# Designing a minibinder against bacterial 2-isopropylmalate synthase

Our target is a bacterial 2-isopropylmalate synthase, possibly just one domain of it.

Target sequence: MRLRLELEATGGNTAGFRIPDEVVEQLGAGRRPPVVASVGEHTWRSSIARMGDAFWLGVSKENRDLAGVEAGQVLDLEVTVDDAPRTVEPPAELAAALESDPTLAAAWARLAPSHQKEWARSIEDAKKPETRAARVGKAITALRG

Starting binder: SPFEELARRIAEALRPEENAEQIALFFLDAYFRRRARRGPAGEREYDRRREEAERAVREYFSQ

Predicted complex (target, then binder):
């Protein structure tokens, strides 16, 4: 869905696009739709959220810098529903094992994102290398069933 | 060497797991890559640490 909208300053260092109610309805993914957004050649994943009396697509400083845009500009925004499964990046030590075993990689991809996040947090919170290794081992054992 | 000792601790922590030796080797490779300095000296240091650690892991599981 293609829109020509002003990127508006929303306070402090924040900016976003005000998304018309009818556009959110046309997207058909609820009132907090996950989306893939593009301006120019820059594409990123985000969500549209209701704030006060309007829907907004917030654009982080990082994404504004990458797209080469600033508040006050009228821009061509492309928005589509992001219906791809969201996956959590595995910690590097677990990722190494997944790269070497396609069955483990498939099992990881089938986990709900909340479970992926729990494993990633558990592994990354380990202070000692041997504790981190033990947690990586437990994750692999769980993935194998 | 401190890297051999680290490798033995990793192997010990993973010993109960299926394929513990393979997991230890993958873990240590990723662990050292994340901590490698840039440049030729950093690459030589990474290679040395990895080789020492891998030998220690293989020795640990050969018992």
């Amino acid at each position: 869905m293609r829109l020509r909208l002003e990127l508006e300053a929303t306070g402090g260092n924040t900016a976003g696009f005000r998304i018309p109610d009818e556009v959110v309805e046309q997207l058909g993914a609820g009132r907090r739709p996950p989306v893939v957004a593009s301006v120019g050649e820059h594409t990123w994943r985000s969500s549209i959220a209701r704030m006060g009396d309007a829907f907004w697509l917030g654009v982080s400083k990082e994404n504004r810098d990458l797209a080469g845009v600033e508040a006050g500009q009228v821009l061509d925004l492309e928005v589509t529903v992001d219906d791809a499964p969201r996956t959590v990046e595995p910690p590097a030590e677990l990722a190494a094992a997944l790269e070497s075993d396609p069955t483990l990689a498939a099992a990881w991809a089938r986990l709900a994102p909340s479970h992926q996040k729990e494993w990633a947090r558990s592994i990354e919170d380990a202070k000692k290398p041997e504790t981190r290794a033990a947690r990586v081992g437990k994750a692999i054992t769980a993935l194998r069933g | 060497s401190p890297f051999e000792e680290l490798a033995r601790r990793i192997a010990e922590a993973l010993r109960p797991e299926e394929n513990a030796e393979q997991i230890a080797l993958f873990f240590l490779d990723a662990y050292f890559r994340r901590r490698a300095r840039r440049g030729p000296a950093g690459e030589r240091e990474y290679d040395r640490r990895r080789e020492e650690a891998e030998r220690a892991v293989r020795e640990y599981f050969s018992q």

Every structure and binding outcome here is a computational prediction, and none has been measured.

## Round 1: F26A

We begin in the binder's second helix, where F26 rests against the target's A97 and S100, and trim it to alanine.

The replacement is predicted to be helpful. A26 touches target A96 instead, while binder A30 reaches target A92. Salt bridges also appear, from binder E18 to target R144 and from binder R35 to target E93. Removing the ring probably lets the helix settle more comfortably. This becomes our parent, the best design so far, on which we build and against which we compare.

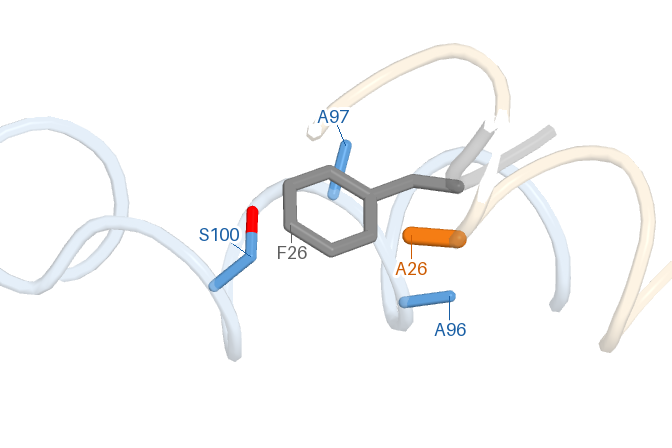
F26A beside target A96, A97 and S100, with the old side chain gray, the new one orange and target residues blue. Only one of the repeated predictions is pictured each time, with dashes for its possible hydrogen bonds; the text counts only contacts that most of the models share.

## Round 2: R9E

Over in the first helix, binder R9 forms a salt bridge with target E130. What happens if we reverse its charge?

R9E is expected to reduce affinity. The glutamate still touches E130, but now negative faces negative, and binder E18 loses its bridge to target R144 as well. Repulsion in place of attraction is the likely cause. We keep R9.

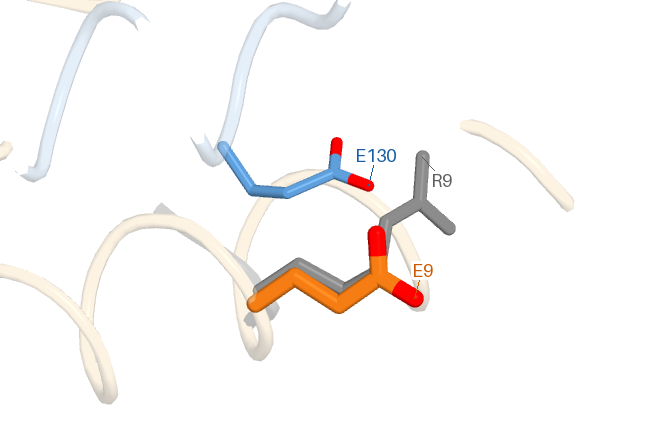
R9E beside target E130.

## Round 3: Y31H

Binder Y31, in the second helix, leans on target P129. We try histidine, a smaller aromatic ring.

This is predicted to be very harmful, and the binder can no longer be placed reliably on the target. Proline often stacks well against tyrosine, and the more polar histidine may cover it poorly. Y31 stays.

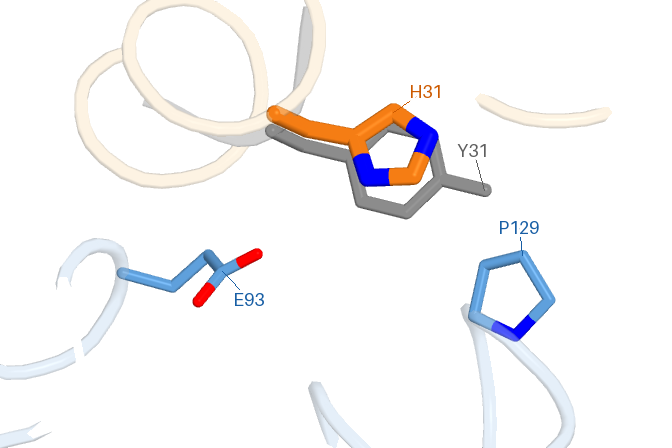
Y31H overlaid on the parent's pose, with target E93 and P129.

## Round 4: F27Y/A30I/R34E

Now we make three replacements along the second helix. Binder F27 nestles among target E93, R132, A133 and V136, and binder A30 touches target A92 and E93. Binder R34 also touches A92, forms salt bridges with target E93 and E124, and lies near the like-charged target R132.

Together they are expected to reduce affinity sharply, and no dependable binding mode emerges. The added hydroxyl or the bulkier isoleucine might crowd the interface, or the glutamate might repel E93. We can't separate these possibilities, and we keep the parent.

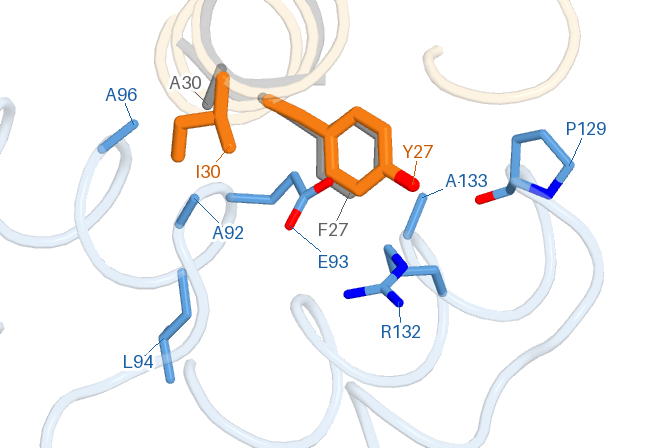
F27Y and A30I overlaid on the parent's pose, among target residues including A92, E93, R132 and A133.

## Round 5: I10V/F27A/R34T

Here we shorten three binder side chains: I10, which meets target P129 and A133 from the first helix, and again F27 and R34, which both reach target E93.

The combination is predicted to be severely harmful, leaving the binder's position uncertain. It plausibly hollows out the hydrophobic contact while removing salt bridges, though we can't blame any single replacement. None goes forward.

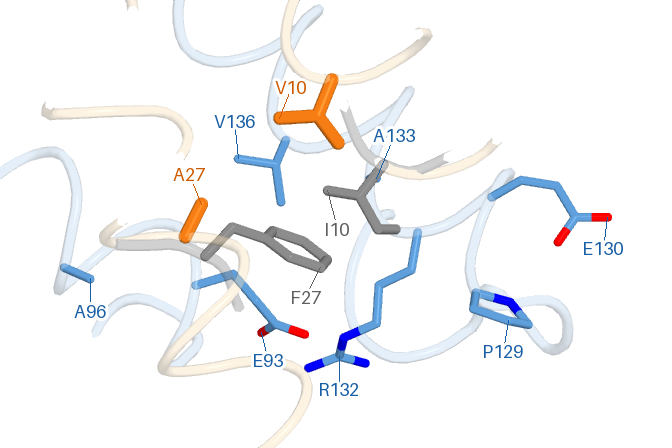
F27A and I10V near target residues including E93, P129, A133 and V136.

## Round 6: F27L

Let's change binder F27 alone. Its ring fills the space between target E93, R132, A133 and V136, and we offer leucine, which is also hydrophobic.

Affinity is expected to fall steeply, with no trustworthy arrangement of the complex. So hydrophobicity alone seems insufficient, and the site probably needs the broad, flat shape of the ring. We retain F27.

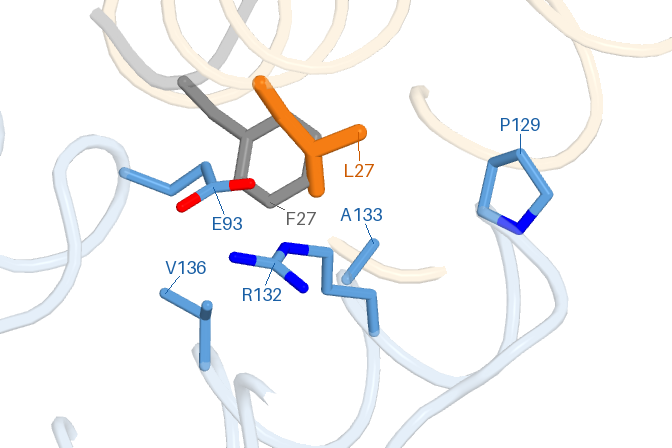
F27L with target E93, P129, R132, A133 and V136.

## Round 7: E18F

We move to the loop between the binder's first two helices. E18 lies against target R144, holding it with a salt bridge and a backbone hydrogen bond. We put in phenylalanine.

The replacement is predicted to be very harmful, and the model finds no convincing placement. A ring can stack on arginine, but it cannot pair with the charge, and its bulk may disturb the loop. E18 remains.

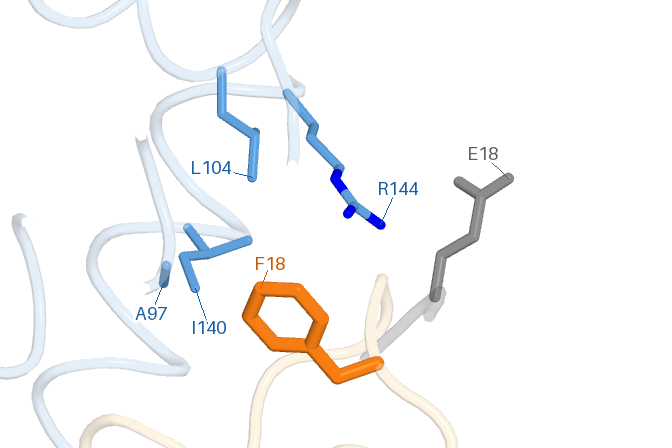
E18F overlaid on the parent's pose, with target A97, L104, I140 and R144.

## Round 8: I10R

Back to binder I10, against target P129 and A133. This time we try arginine, with the target's acidic E130 close by.

We expect this to reduce affinity greatly, as the predicted complex is no longer well defined. Forcing a long, charged side chain into a snug nonpolar contact probably costs more than E130 could repay. Isoleucine stays.

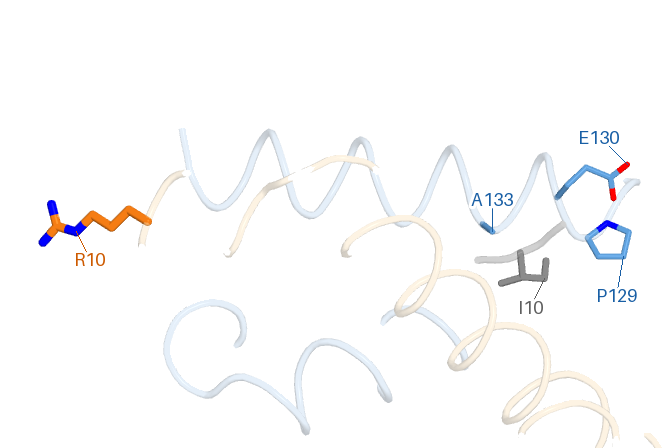
I10R overlaid on the parent's pose, with target P129, E130 and A133.

## Round 9: A13I

One turn along that helix, binder A13 touches target A134. We enlarge it to isoleucine.

A13I is expected to enhance affinity. The new side chain spreads across target E130, A133 and A134. Binder I10 also picks up E130, although binder L14 loses touch with A133. The target's alanines apparently leave room that a branched hydrophobic group can fill. This is our new parent.

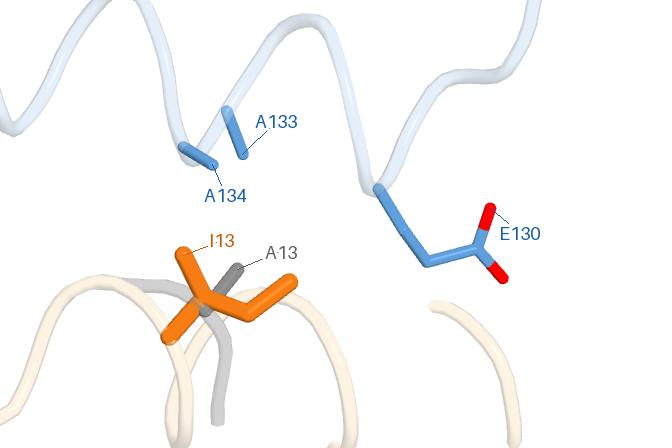
A13I with target E130, A133 and A134.

## Round 10: E17Q

In the binder's loop, E17 touches target I140 and hydrogen-bonds to target T141. Glutamine keeps the shape and removes the charge.

This replacement is predicted to be helpful. Q17 preserves both interactions, settles against target G137 and hydrogen-bonds to its backbone. Binder L14 also regains target A133. The likely explanation is that an amide can donate a hydrogen bond to a backbone carbonyl, which a charged carboxylate cannot. We carry Q17 forward.

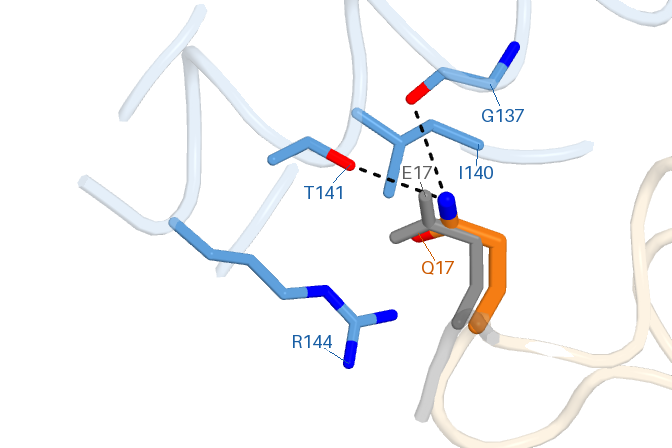
E17Q with target G137, I140, T141 and R144.

## Round 11: I23L

Binder I23, early in the second helix, sits against target I140. We swap it for its isomer, leucine.

The swap is predicted to be harmless, with no clear gain. L23 keeps I140 and also reaches target A97, so this spot seems to accept either branching pattern. An extra contact doesn't necessarily make a better design, and we stay with I23.

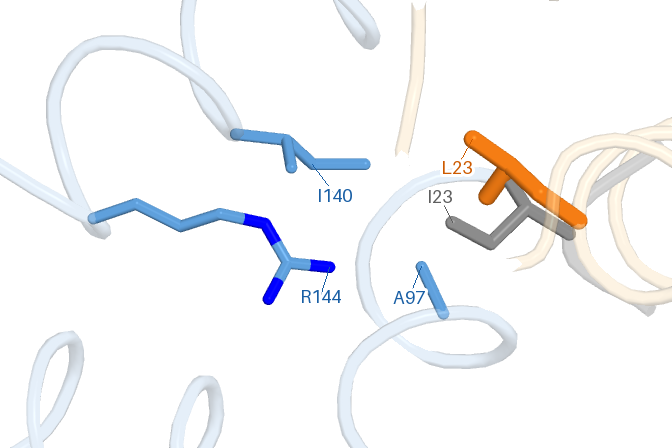
I23L with target A97, I140 and R144.

## Round 12: E4R/A20P/D29S

Next come binder E4, in the first helix, and A20 and D29, in the second. None maintains contact with the target.

As a set, the replacements are expected to enhance affinity. The new residues don't engage the target either, but binder Q22 now hydrogen-bonds to target S100, including its backbone. Meanwhile, binder R34 loses its salt bridge to target E124, and binder R35 its bridge to target E93.

The effect looks indirect. Proline may steady the start of the helix, or the reduced negative charge may suit the target's acidic residues. We can't assign the credit, and all three enter the parent.

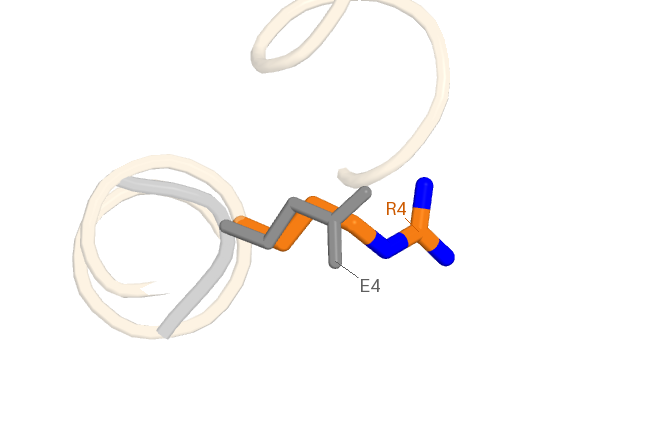
E4R, with no target residue close enough to draw.

## Round 13: L6G/A26G/Y31H

Binder L6 and Y31 both touch target P129, while binder A26 touches target A96. We turn L6 and A26 into glycines and Y31 into histidine.

This set is predicted to be highly harmful, and the binder has no credible docking position. Glycines remove packing and tend to loosen helices. But Y31H alone had a similar result in an earlier parent, so we learn little about them here. We discard the set.

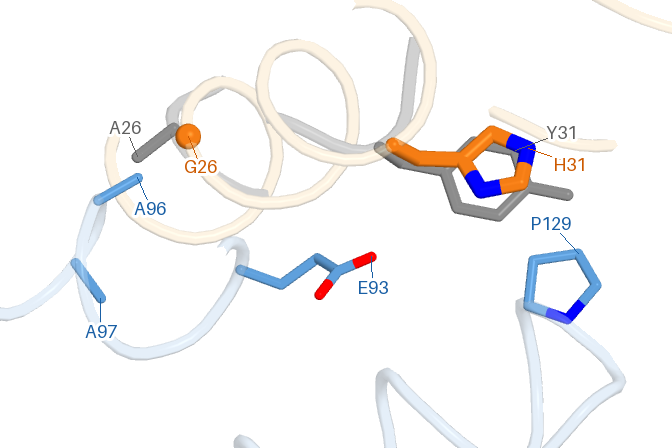
Y31H and A26G overlaid on the parent's pose, with target E93, A96, A97 and P129.

## Round 14: S62A

Near the end of the binder's third helix, S62 has no lasting contact with the target. We try alanine.

Affinity is expected to stay about the same. A62 remains clear of the target, which probably explains the indifference. Binder R34 picks up a contact with target A92, to no evident benefit. The parent stands.

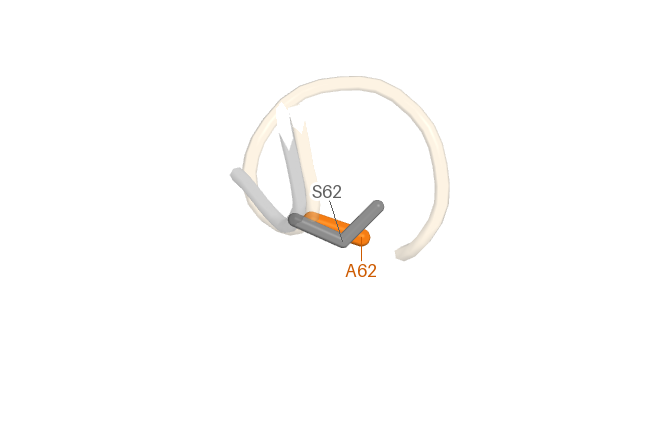
S62A, with no target residue near enough to show.

## Round 15: A41G

Binder A41, also in the third helix, likewise sits off the interface. We reduce it to glycine.

The change is predicted to be harmless, though no improvement. G41 doesn't engage the target, and any added flexibility here seems to matter little. We keep A41.

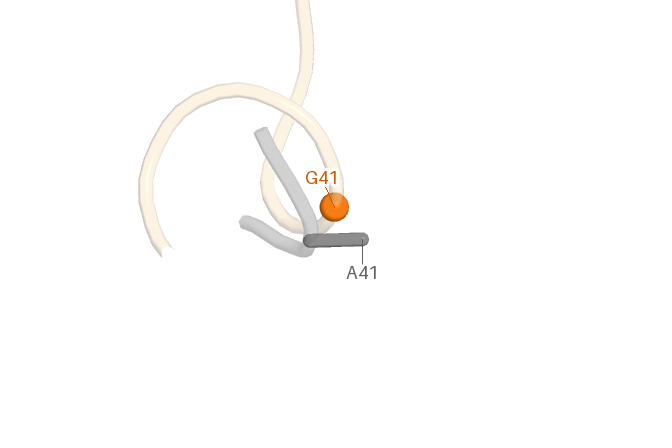
A41G, with no target residue within drawing range.

## Round 16: I13Y

We return to binder I13, which covers target E130, A133 and A134, and go larger again, to tyrosine.

This is expected to reduce affinity substantially. Y13 touches only E130, giving up both alanines. Taken with round 9, that suggests a limited space, which alanine underfills and a large, rigid ring cannot fit. We hold on to I13.

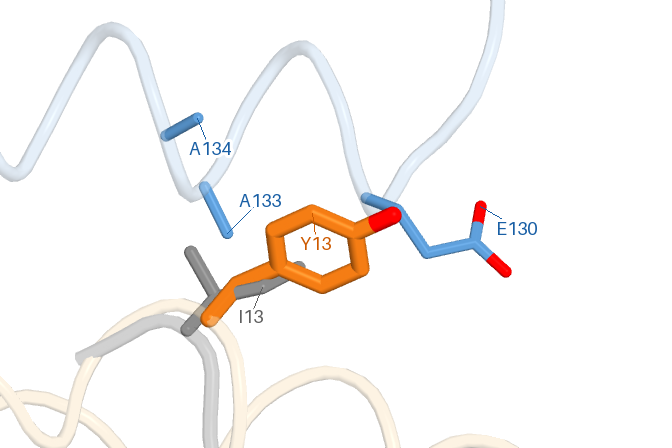
I13Y with target E130, A133 and A134.

## Round 17: I10M

Binder I10 now meets target P129, E130 and A133. We try methionine, nonpolar but unbranched and more flexible.

The replacement is predicted to be very harmful. M10 keeps P129 and E130 but loses A133, even as salt bridges return from binder R34 to target E124 and from binder R35 to target E93. Together with the arginine result, this suggests the site needs isoleucine's compact, branched shape. I10 stays.

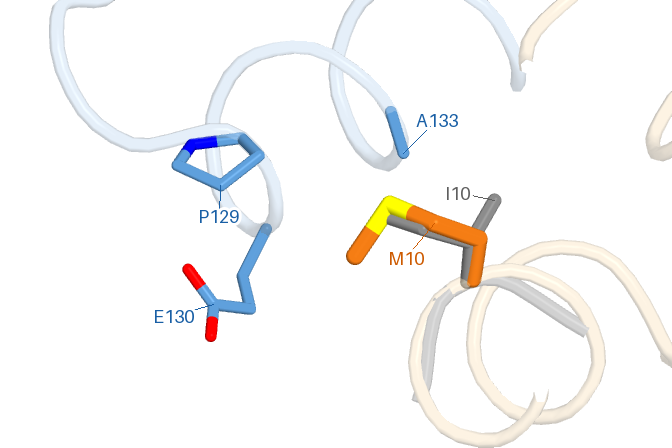
I10M with target P129, E130 and A133.

## What this target wants

Our best design is the parent from round 12, carrying E4R/A13I/E17Q/A20P/F26A/D29S. It is predicted to bind far better than the start, with a confidently modelled interface.

Final binder: SPFRELARRIAEILRPQENPEQIALAFLSAYFRRRARRGPAGEREYDRRREEAERAVREYFSQ

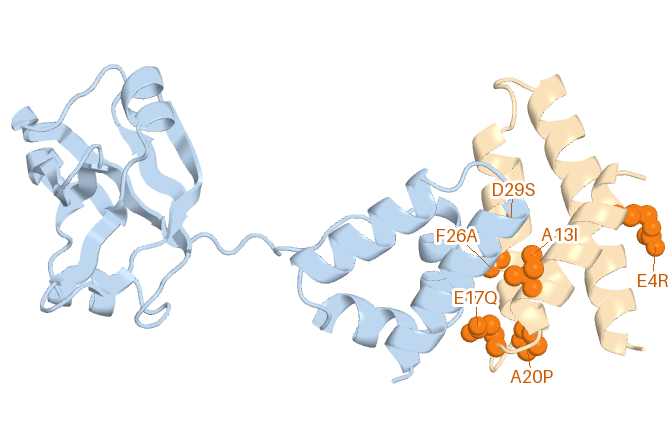
The final complex, with the target pale blue, the binder pale orange and side chains that differ from the start as orange spheres.

The predictions favor a closely fitted hydrophobic core along the target helix running from P129 to R144. On the binder, that means isoleucine at 10 and 13 around target A133, phenylalanine at 27 reaching target V136, and Y31 alongside L6 at target P129. Binder position 23 accepts isoleucine or leucine against target I140, while position 26 does better with alanine than phenylalanine.

Around that core, they favor matched polar partners: binder R9 with target E130, binder E18 with target R144, and the neutral binder Q17 with target G137 and T141. Binder Q22 at target S100 and binder R34 at target E93 complete the modelled rim, though neither was changed alone. E4R/A20P/D29S is supported only as a set.

Finally, the predictions argue against a negative charge facing target E130, a bulky ring at binder position 13 or 18, and a long side chain at 10. Even conservative-looking replacements such as F27L and Y31H are best avoided, because this core appears to care about shape as much as hydrophobicity.